Tuning an antibody Fv against an XRE family transcriptional regulator

The starting design is an antibody Fv, a paired VH and VL, that sits across helices and adjoining loops of an XRE family transcriptional regulator. Every structure here is a computed model, and every binding outcome is a prediction, not a measurement.

Target sequence: MPKLLRKGAGQPLRDAMSARGLSGPRLAEQTRRVDPAGRGVSPATIGRLTGTGKTARDACEMATAWWIAEALDEPLQSLFRMPTHSTATVER

Starting design: VH: QVQLVQSGAEVKKPGASVKVSCKASGYDLTQDFAHWVRQAPGQGLEWMGRIAPLSGYTKYAPRLQDRVTMTRDTSTSTVYMELSSLRSEDTAVYYCARGIMFLQPKLYWGQGTTVTVSS VL: DVVMTQSPLSLPVTLGQPASISCKSSQSFLGSDSFIFVNWFQQRPGQSPRRLIYENSNLDSGVPDRFSGSGSGTDFTLKISRVEAEDVGVYYCMQYYPRTSTFGQGTRLEIK

Folding the sequences together gives this model.
């Protein structure tokens, strides 16, 4: 499974959470509901994906992005994107 | 061994409802989505929706979302699909299935349940 | 929502020759790169469907390597390098990337 990148340094994700009044721990709870195995996404992972500082992370596993989008009832592509270039090519 | 066993054939009149059951054995029903797919005579496969049996969370095909309801009873390892306001176009074989999405284990299908809607 | 359109709908092929089935989605997923949530299924006469290809290009367990999947953007292709008699059946693409899943209409492969 490929990794996805959060759009806009996490701003669409933060906006979707704010629109629904969801904290990181509450979103984590909702991801456990939509994941059939009940594992969901941890609050720590959500914190890294919503963060803006040194601990922030742009990349996540496909399943992580899927459960977050499902829990927010958002299209996956509104929150995340595929990397658009090879590891041998740097784009700016 | 993994089995998905569905309830028997149904004959219905337009406007009625039908509820098809799908009992899982040989695996933990709560570990993956259960899906419902139908196939009208001479036609292709149509995905109807899925349920996460542990939580009861559902997602339905937009064409059917106002008429389909999926439920489960984890104590009997059974999922259900109910389709209301039946039309002749709903005549089909209805399958429950596991493993359709990227959630891999192997693909398993129920034997199918024929629903005939006729006046 | 997302519509998956297959072509051709009927595909007569000479035994031992290659076959190619196209599937086009009404919506590009995750930018201009390949779809990652397109599966291909085979339904032999009188049988339940089986998965051939998952996540666009990965061969499922027990599927012969004469089958391959590829594609990007909105265009996806299933190829059979050499059609055998056992390949008769109907082939479906399915996407499951958005919040829902959609099958294509199916392509009936027959030996002529």
């Amino acid at each position: 499974m490929p990794k996805l990148l959060r759009k806009g340094a996490g701003q669409p994700l933060r906006d979707a959470m704010s629109a629904r009044g969801l904290s990181g721990p509450r979103l984590a709870e909702q991801t456990r509901r939509v994941d059939p195995a009940g594992r969901g996404v941890s609050p720590a992972t959500i914190g890294r994906l919503t963060g803006t500082g040194k601990t922030a992370r742009d990349a996540c596993e496909m399943a992580t992005a899927w459960w977050i989008a499902e829990a927010l009832d958002e299209p996956l592509q509104s929150l995340f994107r595929m990397p658009t270039h090879s590891t041998a090519t740097v784009e700016r | 061994q993994v089995q998905l066993v569905q309830s028997g054939a149904e004959v219905k009149k337009p406007g009625a409802s039908v509820k098809v059951s799908c009992k899982a054995s040989g695996y933990d029903l709560t570990q993956d989505f259960a899906h419902w797919v139908r196939q009208a005579p001479g036609q292709g496969l149509e995905w109807m929706g899925r349920i996460a049996p542990l939580s009861g969370y559902t997602k339905y095909a937009p064409r059917l979302q106002d008429r389909v309801t999926m439920t489960r009873d984890t104590s009997t390892s059974t999922v259900y699909m109910e389709l209301s306001s039946l039309r002749s176009e709903d005549t089909a074989v209805y399958y429950c299935a596991r493993g359709i999405m990227f959630l891999q284990p192997k693909l398993y299908w129920g034997q199918g349940t024929t629903v005939t809607v006729s006046s | 929502d997302v519509v998956m359109t297959q072509s051709p709908l009927s595909l007569p092929v000479t035994l031992g020759q290659p076959a190619s089935i196209s599937c086009k989605s009404s919506q590009s997923f995750l930018g201009s790169d390949s779809f990652i949530f397109v599966n291909w299924f085979q339904q032999r006469p009188g049988q339940s469907p089986r998965r051939l290809i998952y996540e666009n290009s990965n061969l499922d367990s027990g599927v012969p390597d004469r089958f391959s999947g590829s594609g990007s953007g909105t265009d996806f292709t299933l190829k059979i390098s050499r059609v055998e008699a056992e390949d008769v059946g109907v082939y479906y693409c399915m996407q499951y990337y958005p919040r829902t899943s959609t099958f294509g209409q199916g392509t009936r492969l027959e030996i002529k």

Numbering runs sequentially along each chain. In VH, CDR-H2 lies against target Arg33, Val34 and Pro36 and forms salt bridges to Glu70 and Asp73, while Phe33 of CDR-H1 touches target Pro36 and Trp67. CDR-H3 meets target Trp66 and Trp67. VL also reaches Trp66 and Asp73, and covers a largely hydrophobic patch that includes target Met62, Leu76 and Met82. Each round mutates the best design so far, called the incumbent.

1. VL Ile36Pro replaces a CDR-L1 residue that rests on target Met62 and Met82. Is it predicted to be deleterious to binding? Result: yes, severely. The variant cannot be placed reliably on the target. Proline restricts the backbone and removes an amide hydrogen, so it may distort the loop as well as give up hydrophobic contact.

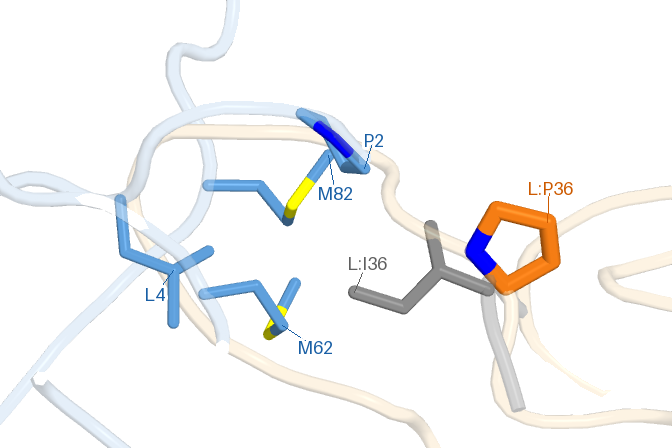
VL Ile36Pro is overlaid on the earlier pose near target Pro2, Leu4, Met62 and Met82, with the old side chain gray, the new one orange and target residues blue. Throughout, dashed lines are the polar contacts of just the one model drawn; a bond that most other predictions lack is treated as absent in the text.

2. VL Leu30Met comes with VL Tyr97Val. The CDR-L1 leucine touches target Leu4, Leu76, Gln77 and Met82, and the CDR-L3 tyrosine touches Leu76. True or false: the pair changes predicted binding very little. Result: false; it improves, and both mutations enter the incumbent. Met30 holds no consistent contact and Val97 only grazes target Trp66 and Gln77, but VL Phe35 now meets target Leu76, Gln77 and Arg81. The benefit may come from the loops resettling, though neither mutation can be credited alone.

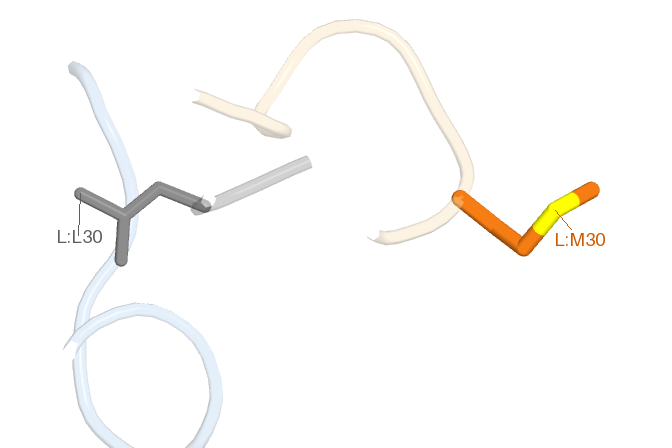
VL Leu30Met is shown with the old binder overlaid on the new pose and no target residue near enough to draw.

3. VL Phe35His changes that CDR-L1 ring, which lies among target Leu4, Leu76, Gln77, Phe80, Arg81 and Met82; the residue also makes a backbone hydrogen bond to Gln77. Would swapping the incumbent for this variant improve predicted binding? Result: no, a setback. Histidine finds no stable contact, and VL Pro98 loses target Ala69 and Glu70. A smaller, more polar ring probably suits this greasy patch poorly.

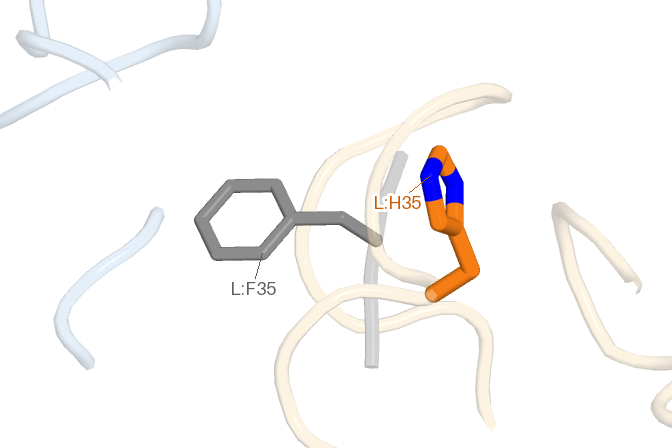
VL Phe35His is shown with the old binder overlaid on the new pose and no target residue within drawing range.

4. VL Phe29Tyr is paired with VL Pro98Asn. Phe29 in CDR-L1 brushes target Gln77, while Pro98 in CDR-L3 sits against target Trp66, Ala69, Glu70 and Leu76. What is the expected affinity change? Result: none to speak of, so the incumbent stays. Tyr29 has no persistent contact, and Asn98 only skims target Pro75 and Gln77. The proline's contacts seem to matter less than their extent suggests.

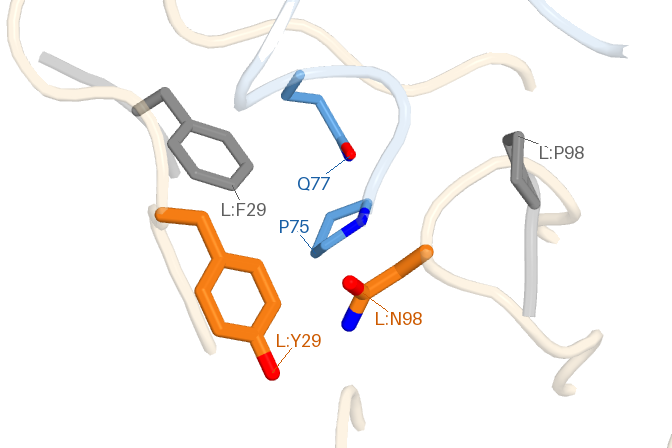
VL Pro98Asn and Phe29Tyr appear with target Pro75 and Gln77, the old binder overlaid on the new pose.

5. VL Pro98Phe puts an aromatic ring in place of the same proline, beside target Trp66, Ala69, Glu70 and Leu76. Is the variant predicted to bind less well than the incumbent? Result: no, about as well, and it is not kept. The phenylalanine leans on target Gln77 instead. With both asparagine and phenylalanine tolerated, this position looks permissive.

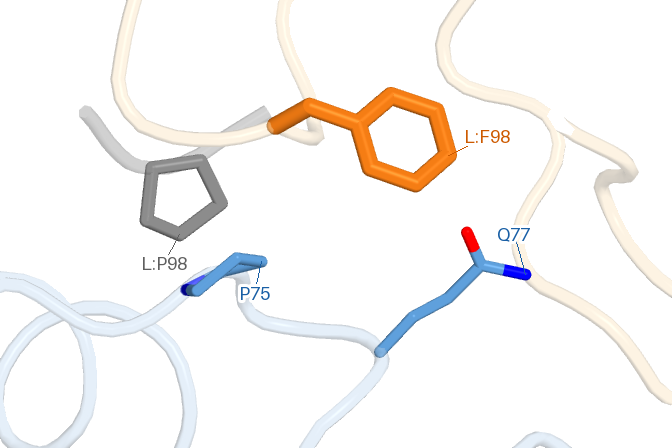
VL Pro98Phe appears with target Pro75 and Gln77, the old binder overlaid on the new pose.

6. VH Phe33Ile comes with VL Ile36Asn. The phenylalanine touches target Pro36 and Trp67, while VL Ile36 by now only grazes target Gln77. Is the pair deleterious to modelled binding? Result: yes, strongly. No dependable binding arrangement emerges. Losing a flat ring against proline and tryptophan could be responsible, as could disturbing CDR-L1 at the position mutated in round 1; this round cannot separate them.

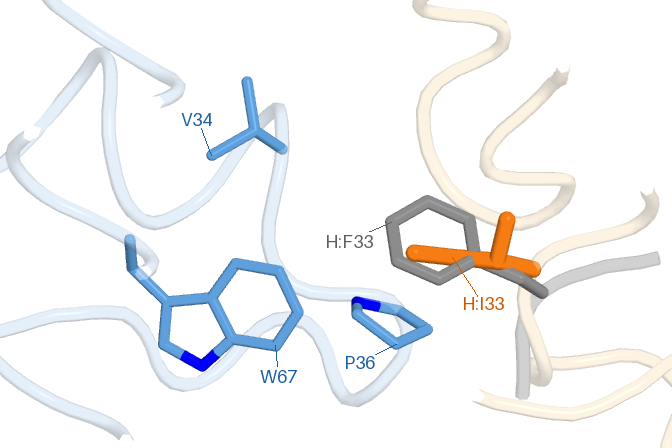
VH Phe33Ile is shown beside target Val34, Pro36 and Trp67.

7. VH Leu54Phe alters a CDR-H2 residue in light contact with the target loop at Pro36, Ala37 and Gly38. True or false: predicted binding changes very little. Result: false; it deteriorates sharply. The variant's placement is uncertain, so contacts offer no explanation. Possibly the larger, rigid ring has no room so close to the target's backbone.

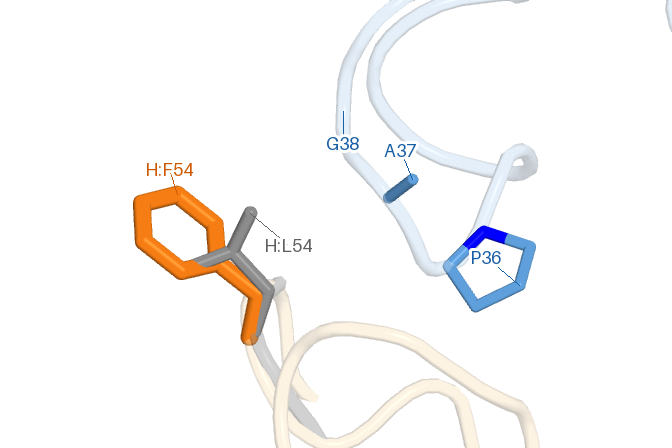
VH Leu54Phe is overlaid on the earlier pose beside target Pro36, Ala37 and Gly38.

8. VH Tyr57Arg replaces a CDR-H2 ring that lies on target Arg33, Val34 and Glu70 and hydrogen bonds to that glutamate. Would adopting it improve predicted binding? Result: no, a major setback. The model gives no trustworthy complex. Arginine could in principle pair with Glu70, but it sacrifices the ring and brings positive charge near target Arg33, either of which might explain the drop.

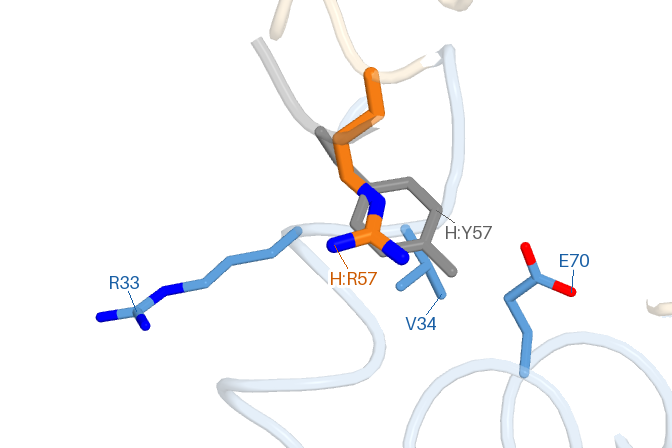
VH Tyr57Arg is shown with target Arg33, Val34 and Glu70.

9. VL Phe29Tyr returns alone, adding a hydroxyl to the ring that brushes target Gln77. What is the expected affinity change? Result: essentially none, and the incumbent stands. Tyrosine rests more fully on Gln77, and VL Asp33 gains a hydrogen bond between its backbone and that of target Met82. These additions apparently bring little net benefit.

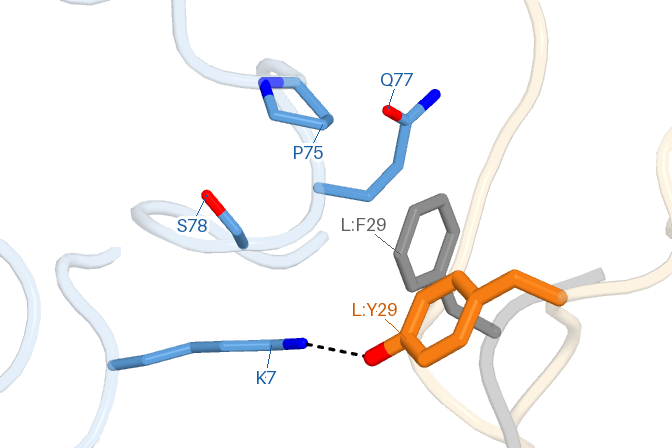
VL Phe29Tyr is shown with target Lys7, Pro75, Gln77 and Ser78.

10. VH Ser55Gly removes a CDR-H2 side chain that touches target Arg33 and hydrogen bonds to its backbone. Is the variant predicted to bind less well? Result: yes, much less well. It has no well-defined position on the target. Glycine gives up the hydroxyl and adds flexibility, which may cost the loop both an anchor and its shape.

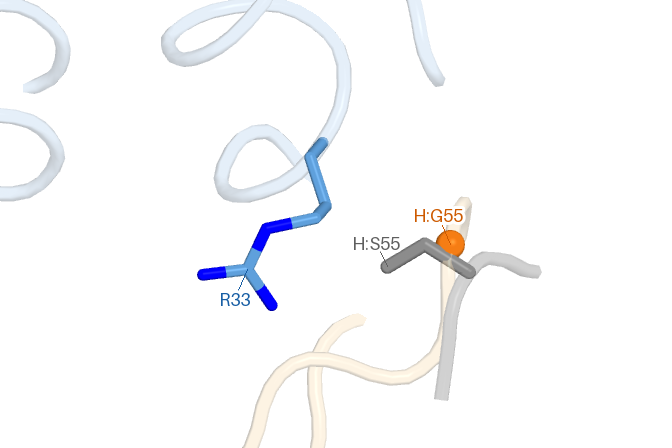
VH Ser55Gly is overlaid on the earlier pose next to target Arg33.

11. VH Ala52Leu is combined with VL Asp33Val. The CDR-H2 alanine sits against target Pro36, and the CDR-L1 aspartate just reaches target Lys7 and Arg81. Is the pair predicted to be deleterious? Result: yes, severely. The complex cannot be modelled with confidence. Leucine may crowd Pro36, although removing a negative charge near two basic target residues could also contribute.

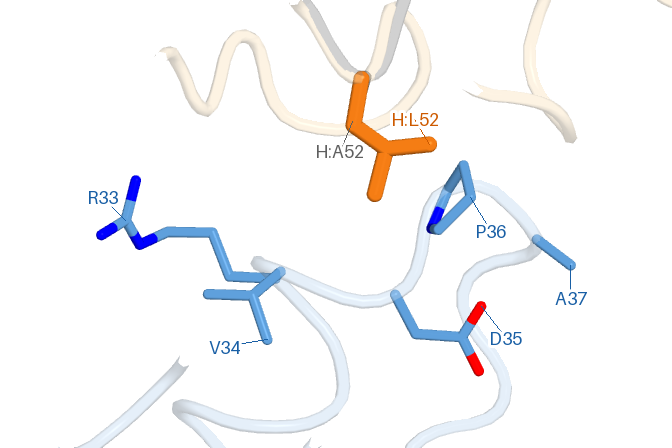
VH Ala52Leu is overlaid on the earlier pose along target Arg33 through Ala37.

12. VH Tyr57Phe comes with VL Glu55Tyr. The first removes the hydroxyl bonded to target Glu70; the second replaces a CDR-L2 residue touching target Met1. True or false: predicted binding changes very little. Result: true, and neither is kept. Phe57 still covers target Arg33, Val34 and Glu70, and Tyr55 reaches target Met1 and Met62. VH Lys59 gains a salt bridge to Glu70, while VL Pro98 loses target Ala69. Alongside round 8, this suggests the ring matters more than its hydroxyl, though the new contacts may mask a cost.

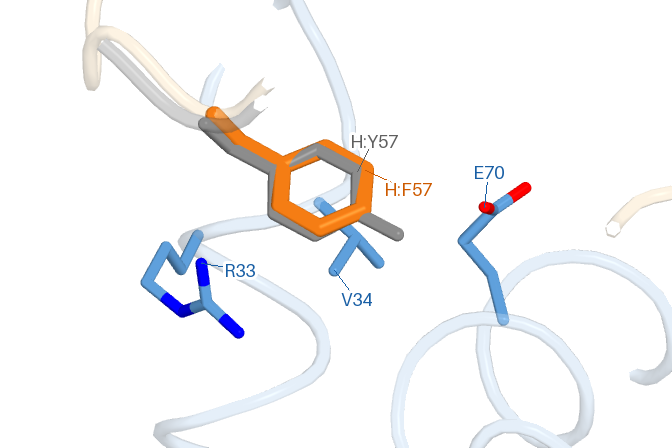
VH Tyr57Phe is shown against target Arg33, Val34 and Glu70.

13. VH Leu103Trp enlarges a CDR-H3 residue that touches target Ala63 in the incumbent. Would the swap improve predicted binding? Result: no, it is a lateral change and is left behind. Tryptophan meets target Met1, Trp66 and Trp67 instead. There seems to be room for bulk here, but no clear reward.

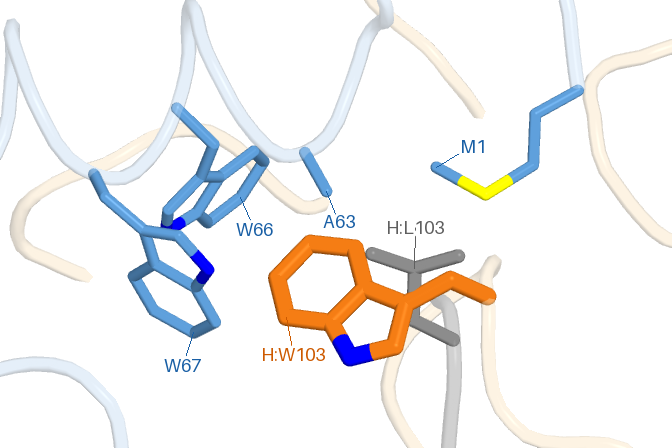
VH Leu103Trp is shown among target Met1, Ala63, Trp66 and Trp67.

14. VH Ser55Ala revisits the serine hydrogen bonded to the backbone of target Arg33. What is the expected affinity change? Result: a decrease. Alanine still touches Arg33 but cannot make the side-chain bond, and VH Tyr57 loses its own contact with that arginine. Both replacements at this position point to the hydroxyl as useful; alanine perhaps suffers less than glycine because it retains some contact and backbone restraint.

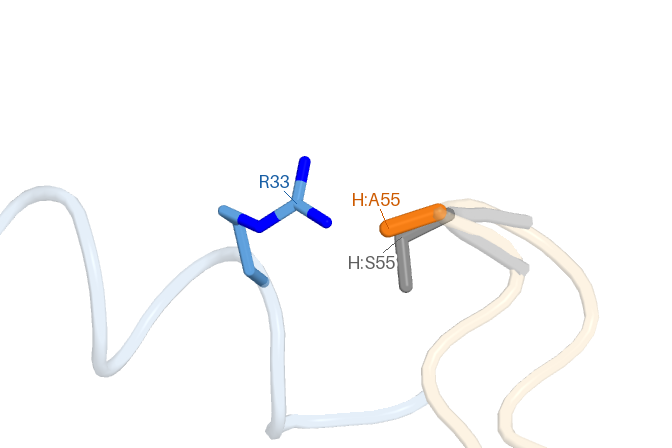
VH Ser55Ala is shown next to target Arg33.

15. VL Arg99Trp replaces a CDR-L3 arginine that forms a salt bridge to target Asp73 and lies along Glu74 and Pro75. Is the variant predicted to bind less well? Result: no, about as well, so the incumbent remains. Tryptophan keeps the Glu74 and Pro75 contacts without the salt bridge. Either that charge pair adds little, or the broad ring compensates for it.

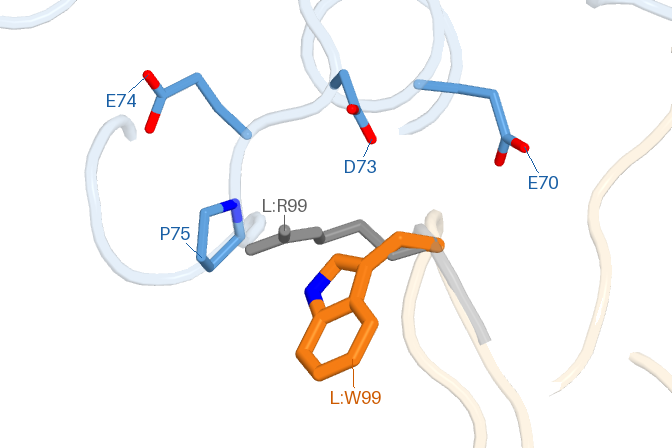
VL Arg99Trp is shown with target Glu70, Asp73, Glu74 and Pro75.

16. VH Phe33Val and VL Phe37Leu exchange rings for aliphatic side chains. The VH ring touches target Pro36 and Trp67; the VL ring, in CDR-L1, touches target Met62. Is the pair deleterious to computed binding? Result: yes, strongly. Val33 keeps Pro36 but loses Trp67, and Leu37 shifts to target Trp66. VH Met101 and Phe102 lose target Trp66 and Met1 respectively, although VL Arg99 gains a hydrogen bond to the backbone of target Asp73. As in round 6, suspicion falls on losing VH Phe33, but again it is not changed alone.

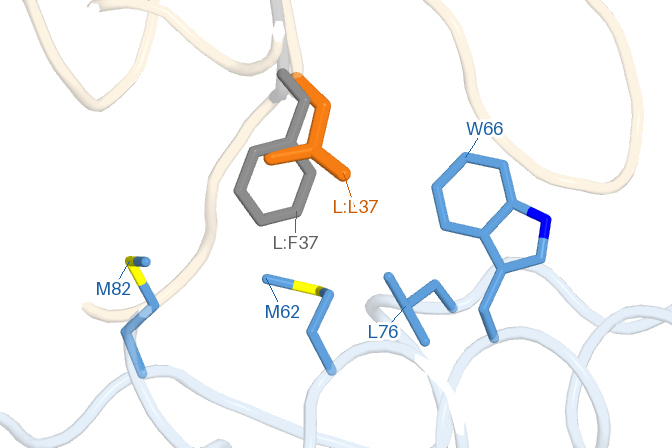
VL Phe37Leu is shown with target Met62, Trp66, Leu76 and Met82.

17. VH Phe102Trp enlarges a CDR-H3 ring resting on target Met1, Met62 and Trp66. True or false: predicted binding changes very little. Result: true, and the incumbent holds. Tryptophan touches target Met1, Ala63, Trp66 and Trp67. VL Met30, Asp33 and Phe37 pick up target Arg81, Met82 and Trp66 respectively, while VL Phe35 lets go of target Leu76, Gln77 and Arg81. The gains and losses plausibly cancel.

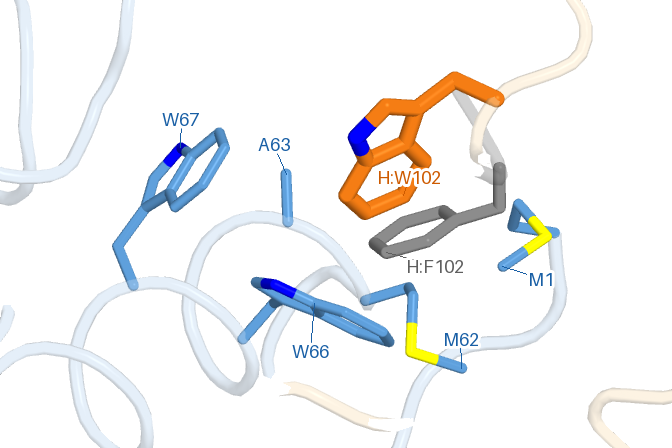
VH Phe102Trp is shown among target Met1, Met62, Ala63, Trp66 and Trp67.

18. VH Arg50Lys changes the CDR-H2 residue that forms a salt bridge to target Glu70. Would swapping the incumbent for this variant improve predicted binding? Result: yes, an improvement, and it becomes the incumbent. Lysine keeps the salt bridge, and VL Phe37 gains contact with target Trp66. Its more compact charged group may let the Fv settle better against this helix, though the contacts do not establish why.

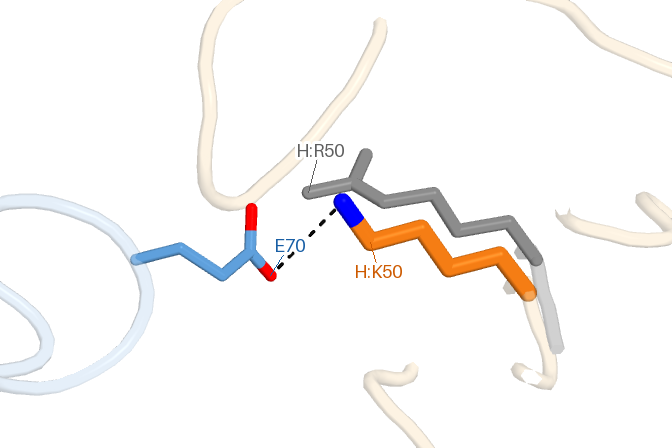
VH Arg50Lys is shown with target Glu70.

The best design overall carries VL Leu30Met, VL Tyr97Val and VH Arg50Lys. It is predicted to bind far better than the starting design, and its interface is modelled with confidence.

Final design: VH: QVQLVQSGAEVKKPGASVKVSCKASGYDLTQDFAHWVRQAPGQGLEWMGKIAPLSGYTKYAPRLQDRVTMTRDTSTSTVYMELSSLRSEDTAVYYCARGIMFLQPKLYWGQGTTVTVSS VL: DVVMTQSPLSLPVTLGQPASISCKSSQSFMGSDSFIFVNWFQQRPGQSPRRLIYENSNLDSGVPDRFSGSGSGTDFTLKISRVEAEDVGVYYCMQYVPRTSTFGQGTRLEIK

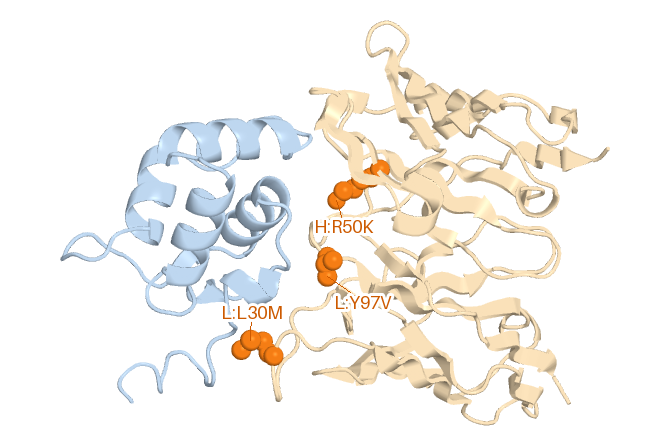
The whole final complex is shown with the target pale blue, the binder pale orange and side chains that differ from the start as orange spheres.

So what does this target want from a binder? The predictions favor a closely fitted CDR-H2: a serine hydroxyl at VH 55 for the backbone of target Arg33, an aromatic ring at VH 57 over target Arg33, Val34 and Glu70, and lysine in preference to arginine at VH 50 to pair with Glu70. They also favor leucine over phenylalanine at VH 54. Keeping VH Ala52 small and VH Phe33 aromatic beside target Pro36 looks prudent, although that evidence comes from paired mutations.

In VL, the predictions favor a hydrophobic ring at position 35, where phenylalanine ends up against target Met62, Leu76, Gln77 and Met82, along with the Met30 and Val97 combination. VL Phe37, VL Tyr96 and VH Phe102 supply aromatic contacts around target Trp66. There is latitude at VL 29, 98 and 99, and room for tryptophan at VH 102 or 103, but none of the changes tried there improves predicted binding. The changes to avoid are proline at VL 36, a polar ring at VL 35, arginine at VH 57, loss of the VH Ser55 hydroxyl, and extra bulk where CDR-H2 meets the target's Pro36 loop.